User: The target is the bacterial addiction module toxin RelE: MLKIEKGTKYAVVYTKAFLRDFRRLDKSDRYDLQKLHTIIQQLADGEILDASPRHHRLHGDMQGFFECHIQGDWLLVYERREKELILVAQRTGTHSALFG
The starting binder is a nanobody: QVQLQESGGGLVQAGGSLRLSCAASGSTSGASSLGWYRQAPGKQRELVAAILSLDILTYANSVKGRFTISRDNAANTVYLQMNSLKPEDTAVYYCNVKFFDSGGRPIHYWGQGTQVTVSS

Backbone model:
């Protein structure tokens, strides 16, 4: 099931896959998931992260998604749907866990 | 910096219910998770339920549908409602609060534990 968080310029929709990833990362006891939430909030408020070297447009079968580096090799995969004013948090984890 | 006190354990017959409480002294603002672990004799401590960042809930598979975790921020208290108890739920139940320090290391605070015994 989806999780929805309101109160920002873009409402945040967390996918089921994201929630599984989130729980996996928490269980590893190695990731400060508050850092991830902070970045998501910044993106959802429309803060400019496009010029950041950590913000990349994905291609291929993930066209339309972006990746944002949280820390080191830890990524957030998301999309921002401008017409609906929603930010969809699609996946999170290391590059190898997501794309490997 | 955070002290935790569990209450609500005891002896109950199989099929019964208990509600555990964990009162925190000190701020839990900024906690990465708040939750409950348990340890049965001769077994390792295992996660039972937690409230993670984003208010995402997680449960051990063995307790899904029977246990419910919740919090009251005004009372600085975390609860575990345990229904349909089974003898295999017998354990010491520990409250846990997790933070990350500025260096990114996890810091766990534990309560003293409360015994739950489920008789058949």
């Amino acid at each position: 099931m989806l999780k929805i968080e309101k109160g920002t310029k873009y409402a945040v929709v967390y996918t089921k896959a994201f929630l599984r990833d989130f729980r996996r990362l928490d269980k590893s006891d190695r990731y400060d998931l508050q850092k991830l939430h902070t970045i998501i909030q910044q993106l959802a408020d429309g803060e400019i992260l496009d010029a950041s070297p950590r913000h990349h447009r994905l291609h291929g079968d993930m066209q339309g998604f972006f990746e944002c580096h949280i820390q080191g090799d830890w990524l957030l995969v998301y999309e921002r749907r401008e017409k609906e004013l929603i930010l969809v948090a699609q996946r999170t984890g290391t590059h190898s866990a997501l794309f490997g | 910096q955070v002290q935790l006190q569990e209450s609500g354990g005891g002896l109950v017959q199989a099929g019964g219910s208990l509600r555990l409480s964990c009162a925190a002294s000190g701020s839990t603002s900024g906690a990465s998770s708040l939750g409950w672990y348990r340890q049965a004799p001769g077994k390792q401590r295992e996660l039972v339920a937690a409230i993670l960042s984003l208010d995402i809930l997680t449960y051990a598979n063995s307790v899904k549908g029977r246990f419910t975790i919740s919090r009251d921020n005004a009372a600085n208290t975390v609860y575990l409602q345990m229904n349909s108890l089974k003898p295999e739920d017998t354990a010491v139940y520990y409250c846990n609060v997790k933070f990350f320090d500025s260096g990114g290391r996890p810091i766990h605070y534990w309560g003293q534990g409360t015994q739950v015994t489920v008789s058949s």
Where do they meet?

Model: The binder's CDR2 lies against a helical face that includes target L19, F22, R23 and H37. CDR3 covers the target's D29 to D32 loop, and CDR1 reaches target Q34. Numbering is sequential along each chain, with no antibody scheme. Every structure and binding verdict here is computed rather than measured.

User: In CDR3, K98 forms salt bridges with target D26 and D29 and hydrogen-bonds to the D26 backbone. Is K98→N a predicted gain, loss or neutral for binding?

Model: A large loss, with no reliable placement for the binder. Asparagine is shorter and uncharged, so it probably cannot replace lysine between two acidic side chains.

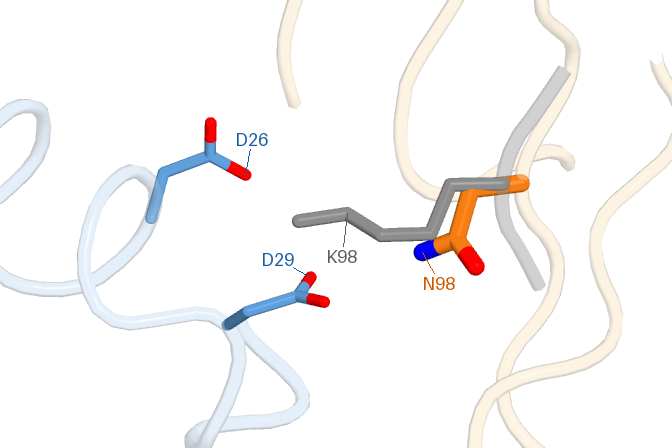
K98→N laid onto the earlier pose by target D26 and D29, with the old side chain gray, the new one orange and target residues blue. Throughout, dashed lines are the polar contacts of just the one model drawn; a bond that most other predictions lack is treated as absent in the text.

User: Binder S33 in CDR1 grazes target D26, while L52 in CDR2 rests against target F22, R23 and D26. Can S33→I+L52→M out-bind the running best in the predictions?

Model: No, it falls far short, and its position is uncertain. Isoleucine may crowd the target aspartate, or flexible methionine may fit less snugly than leucine. The pair cannot separate these possibilities.

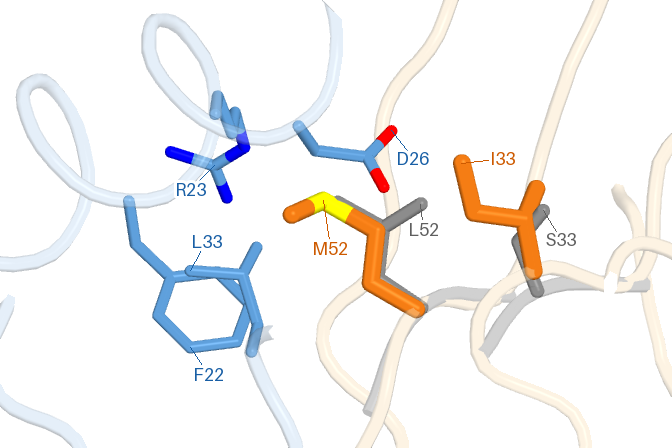
S33→I+L52→M laid onto the earlier pose by target F22, R23, D26 and L33.

User: D55 in CDR2 only brushes target K3. How's predicted binding affected by D55→P?

Model: Negatively. Proline just skims target E5, and binder L52 loses contact with target R23. Since the aspartate touched so little, proline's constraint on the loop backbone is a plausible cause.

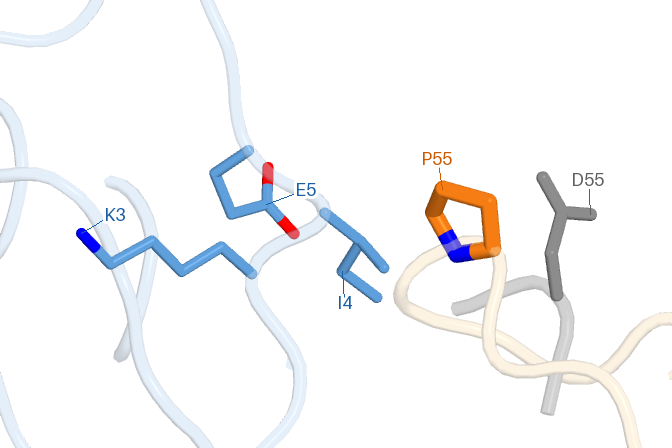
D55→P with target K3, I4 and E5.

User: F100 in CDR3 lies across target D29, R30, Y31 and D32. How does F100→R alter the modelled interaction?

Model: It is greatly diminished, and no trustworthy arrangement emerges. Arginine might seem suited to the two aspartates, but this loop apparently favors a flat, nonpolar ring over an added charge.

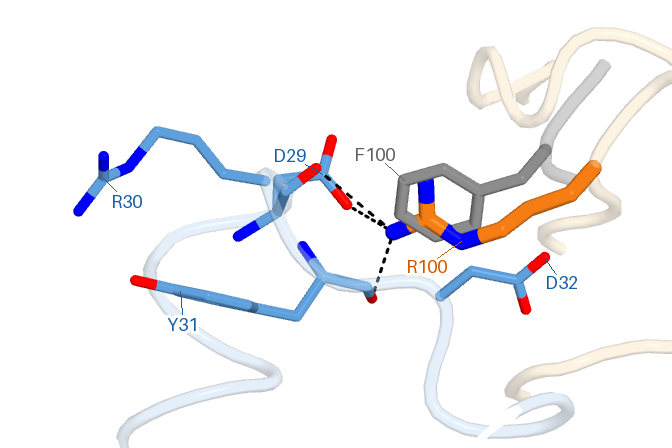
F100→R with target D29, R30, Y31 and D32.

User: G30→A+F100→G changes that same ring along with a CDR1 glycine whose backbone hydrogen-bonds to target Q34. Predicted gain, loss or neutral?

Model: A large loss, without a dependable pose. Glycine removes the whole side chain covering the target loop, which is the likelier cause, though the alanine's share is unknown.

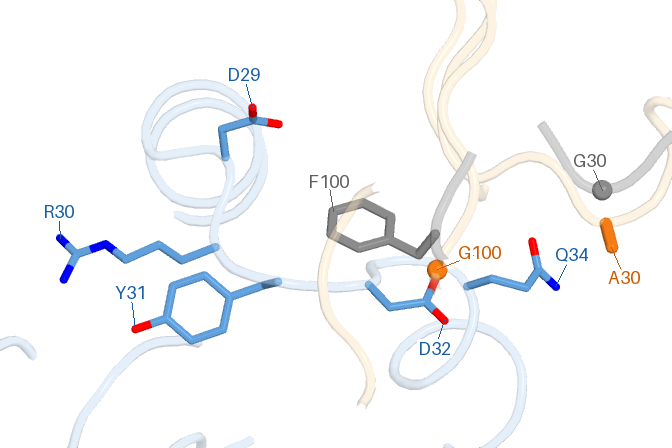
G30→A+F100→G with target D29, R30, Y31, D32 and Q34.

User: In CDR2, L52 contacts target F22, R23 and D26, and L54 nestles against target Y14, F22 and H37. Is L52→K+L54→R expected to out-bind the running best?

Model: No, it falls well short, and the binder finds no clear seat. Putting two charges against a largely aromatic surface is probably costly, although neither is tested alone.

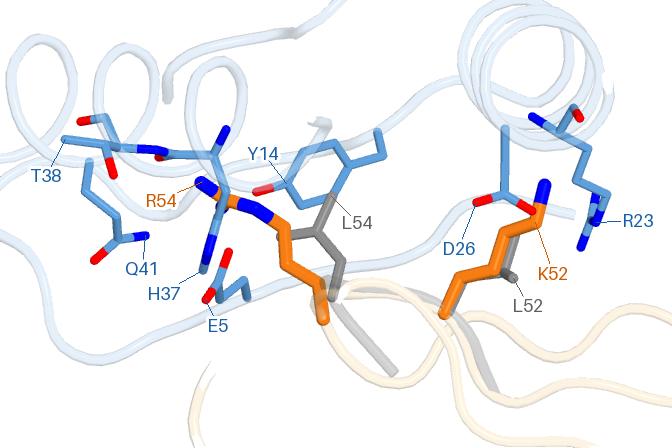
L52→K+L54→R laid onto the earlier pose by target E5, Y14, R23, D26, H37, T38 and Q41.

User: How's predicted binding affected by L54→V alone, at that same Y14, F22 and H37 patch of the target?

Model: Very negatively, and the pose becomes unreliable. Valine is nonpolar too, but it is shorter and branches nearer the backbone. This suggests that the patch needs leucine's reach and shape as well as its hydrophobicity.

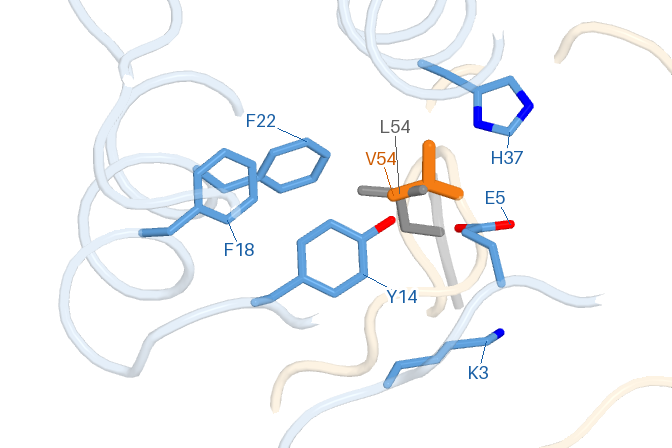
L54→V with target K3, E5, Y14, F18, F22 and H37.

User: S32 in CDR1 lightly touches target D26 and Q34, as S53 in CDR2 does target F22, L33 and Q34. What does S32→D+S53→Y do to the modelled interaction?

Model: It is sharply diminished, leaving no credible placement. Aspartate could repel target D26, and tyrosine may be too large for the space. A residue with little contact may still have little room to grow.

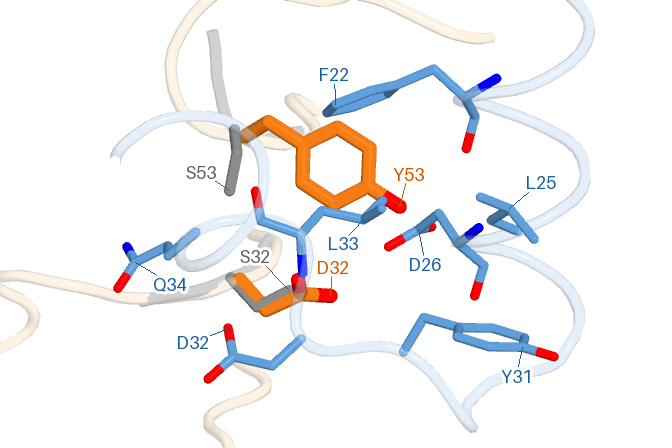
S32→D+S53→Y laid onto the earlier pose by target F22, L25, D26, Y31, D32, L33 and Q34.

User: In CDR1, S29 has no consistent partner, and the G30 backbone bonds to target Q34. How would you label S29→A+G30→N for predicted binding?

Model: A gain, and this candidate becomes the running best. A29 forms backbone-to-backbone hydrogen bonds with target M1 and L2, and N30 keeps the Q34 bond, though binder L52 slips off target R23. The pair may settle CDR1 into a shape that meets the target's N-terminus, but neither substitution can take the credit alone.

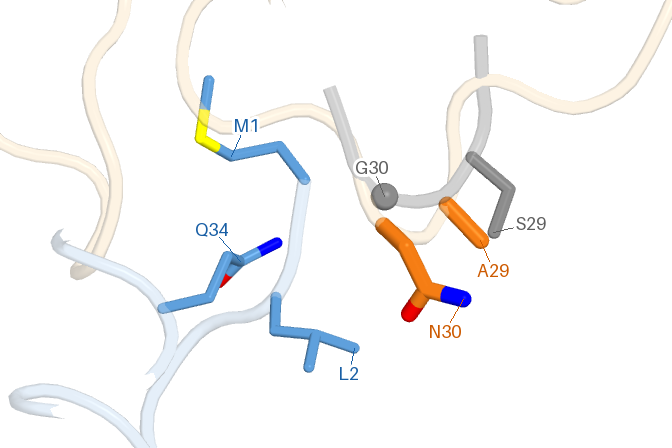
S29→A+G30→N with target M1, L2 and Q34.

User: Binder L52 now contacts target F22 and D26, and L54 contacts target I4, Y14, F22, H37 and I40. Can L52→R+L54→I out-bind the running best, as modelled?

Model: No, it falls far short, with no convincing pose. Isoleucine matches leucine's size but branches early like valine, so it may fit poorly. Arginine beside target F22 could equally be responsible.

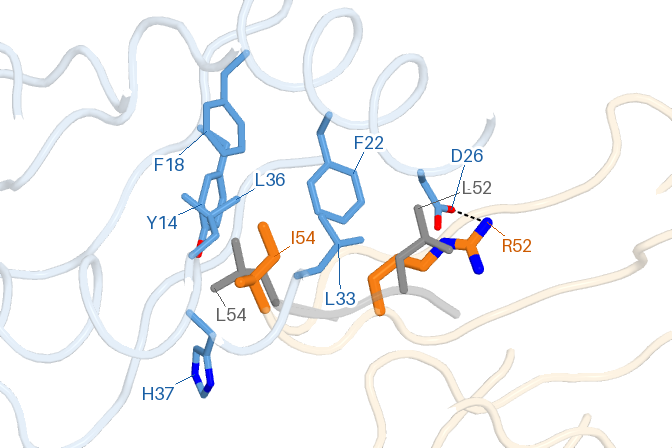
L52→R+L54→I with target Y14, F18, F22, D26, L33, L36 and H37.

User: With binder L52 on target F22 and D26, and F100 on the target's D29 to D32 loop, how's predicted binding affected by L52→Q+F100→I?

Model: Very negatively, and where the binder sits is unresolved. Glutamine makes one nonpolar contact polar, while isoleucine gives up the flat ring at the other. Either could explain the result.

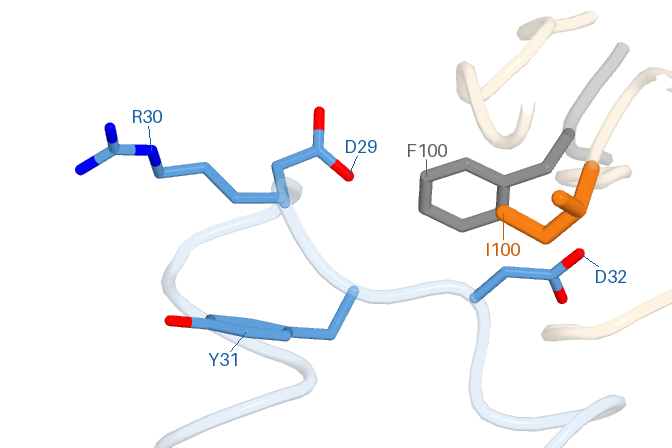
F100→I laid onto the earlier pose by target D29, R30, Y31 and D32.

User: T58 in CDR2 leans on target R23. How does T58→D alter the predicted interaction?

Model: It is enhanced, so D58 joins A29 and N30 in the running best. The aspartate stays against target R23 and forms salt bridges with both R23 and K27, while binder L52 regains its R23 contact. The likely reason is a negative charge meeting two positive side chains one helical turn apart.

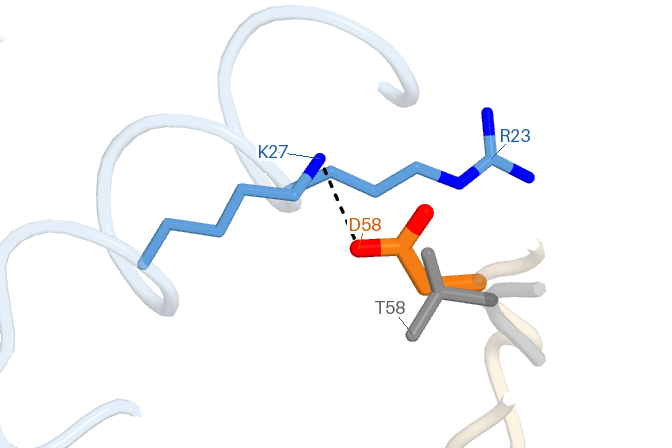
T58→D with target R23 and K27.

User: Binder L54 currently sits against target I4, Y14, F22 and H37. Is L54→F a predicted gain, loss or neutral?

Model: A loss. The ring keeps target Y14, F22 and H37 and reaches L36 and I40, but leaves I4. Binder T28 and A29 lose their backbone bonds to target M1, and binder L34 loses contact with it too. The extra bulk may shift the fit, so both a smaller and a larger side chain trail leucine here.

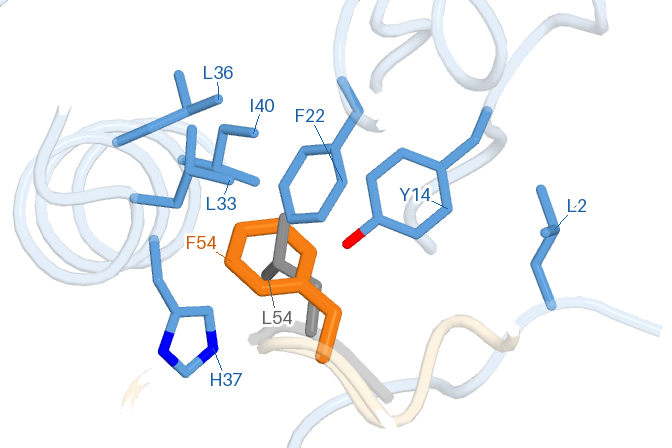
L54→F with target L2, Y14, F22, L33, L36, H37 and I40.

User: In CDR1, the A31 backbone bonds to target Q34, and S33 grazes target M1 and D26. Is A31→F+S33→R predicted to out-bind the running best?

Model: No, it falls short. F31 keeps the Q34 bond, and R33 adds salt bridges to target D26 and D29 plus a hydrogen bond to the D26 backbone. However, binder T28, A29 and L34 all let go of target M1. Binder K98 already serves those aspartates, so the new charge may add too little to offset crowding in CDR1.

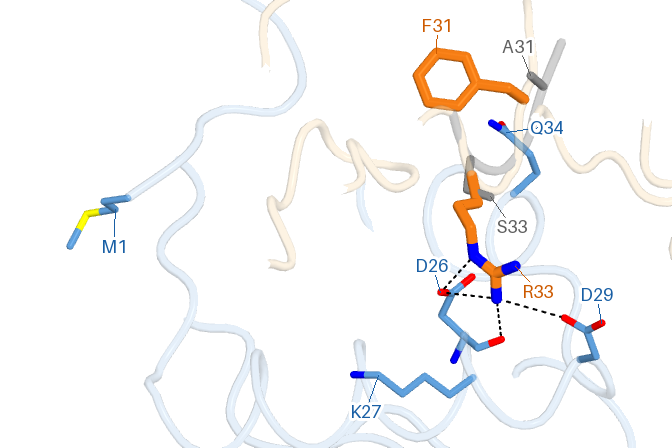
A31→F+S33→R with target M1, D26, K27, D29 and Q34.

User: Binder A31 and, in CDR2, L57 make backbone hydrogen bonds to target Q34 and R23, respectively. How's predicted binding affected by A31→L+L57→H?

Model: It isn't, really, so the running best stands. Both bonds persist, plausibly because they do not rely on the side chains. Binder L54 picks up target F18 and I40, and the D55 backbone bonds to target L2, while binder T28 and L34 lose target M1. These shifts seem to cancel.

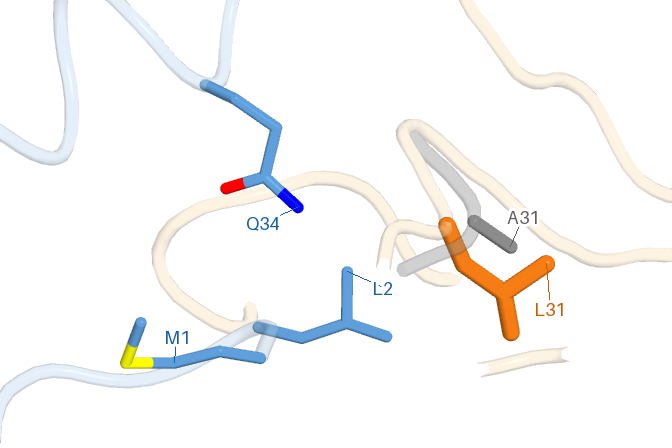
A31→L with target M1, L2 and Q34.

User: Binder A29 pairs backbones with target M1, and F100 covers target D29, Y31 and D32. How does A29→F+F100→L change the modelled interaction?

Model: It is heavily diminished, with no reliable pose. A ring at binder position 29 may obstruct the target's N-terminus. Still, every candidate lacking F100 fares badly, which casts suspicion on the leucine.

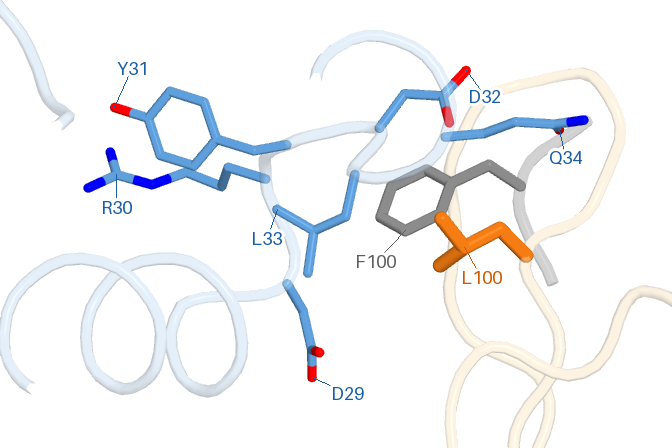
A29→F+F100→L with target D29, R30, Y31, D32, L33 and Q34.

User: Binder L52 rests on target F22, R23 and D26. Predicted gain, loss or neutral for L52→Y?

Model: A large loss. Tyrosine stays against target F22 and D26 and even hydrogen-bonds to D26, but it leaves R23. Binder S53 loses target L33, and D58 loses its salt bridge to target K27. The larger ring probably displaces neighbouring contacts worth more than its new bond.

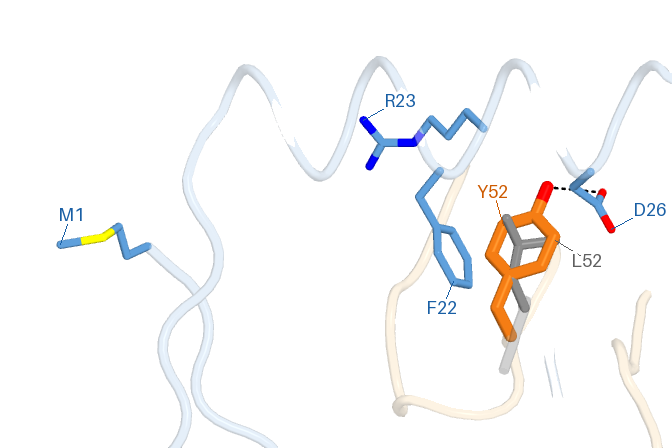
L52→Y with target M1, F22, R23 and D26.

User: Binder D55 now lies against target K3 and forms a salt bridge with it. Can D55→G out-bind the running best in the predictions?

Model: No, it ties, and D55 stays. Glycine gives up the salt bridge and only brushes target L2, so that bridge appears to contribute little. This fits the idea that proline's cost came from constraining the backbone.

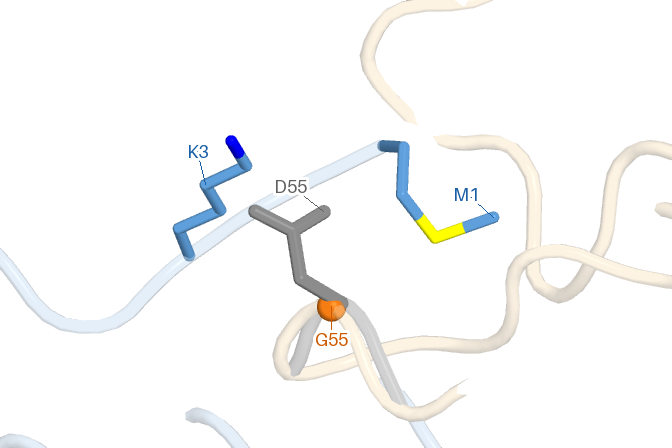
D55→G with target M1 and K3.

User: Which design comes out best overall?

Model: The one carrying S29→A+G30→N+T58→D. It has a confidently modelled interface and is predicted to bind far better than the start.

Its sequence is: QVQLQESGGGLVQAGGSLRLSCAASGSTANASSLGWYRQAPGKQRELVAAILSLDILDYANSVKGRFTISRDNAANTVYLQMNSLKPEDTAVYYCNVKFFDSGGRPIHYWGQGTQVTVSS

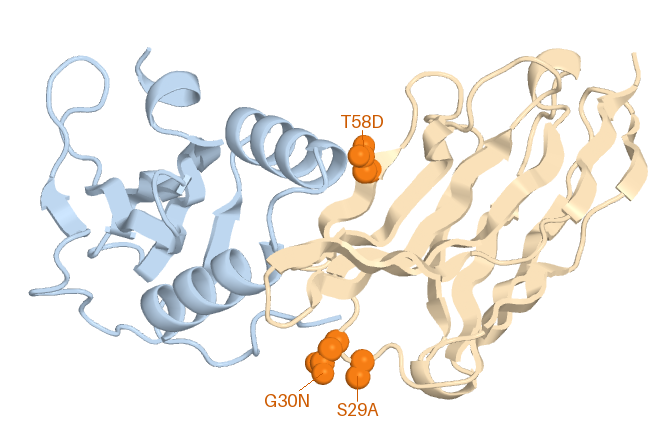
The whole final complex, with the target pale blue, the binder pale orange and side chains that differ from the start as orange spheres.

User: What does this target want from a binder?

Model: The predictions favor closely fitted nonpolar side chains with complementary charges beside them. Binder L52 and L54 carry the packing around target F22, with L54 also meeting target I4, Y14 and H37. Binder F100 supplies an aromatic ring for the target's D29 to D32 loop. Binder position 98 favors lysine, facing target D26 and D29, and position 58 favors aspartate, facing target R23 and K27.

In CDR1, the favored pair is A29 with N30, in a loop whose backbone bonds to target M1 and Q34. Binder positions 31 and 57 look more tolerant, at least as leucine and histidine together, and position 55 accepts glycine.

The predictions disfavor shrinking or enlarging L54, tyrosine at 52, removing the K98 charge, replacing the F100 ring and proline at 55. Paired substitutions also suggest avoiding charges at the two leucines and bulk at binder positions 33 and 53. New hydrogen bonds or salt bridges are not expected to help if they come at the cost of the surrounding fit.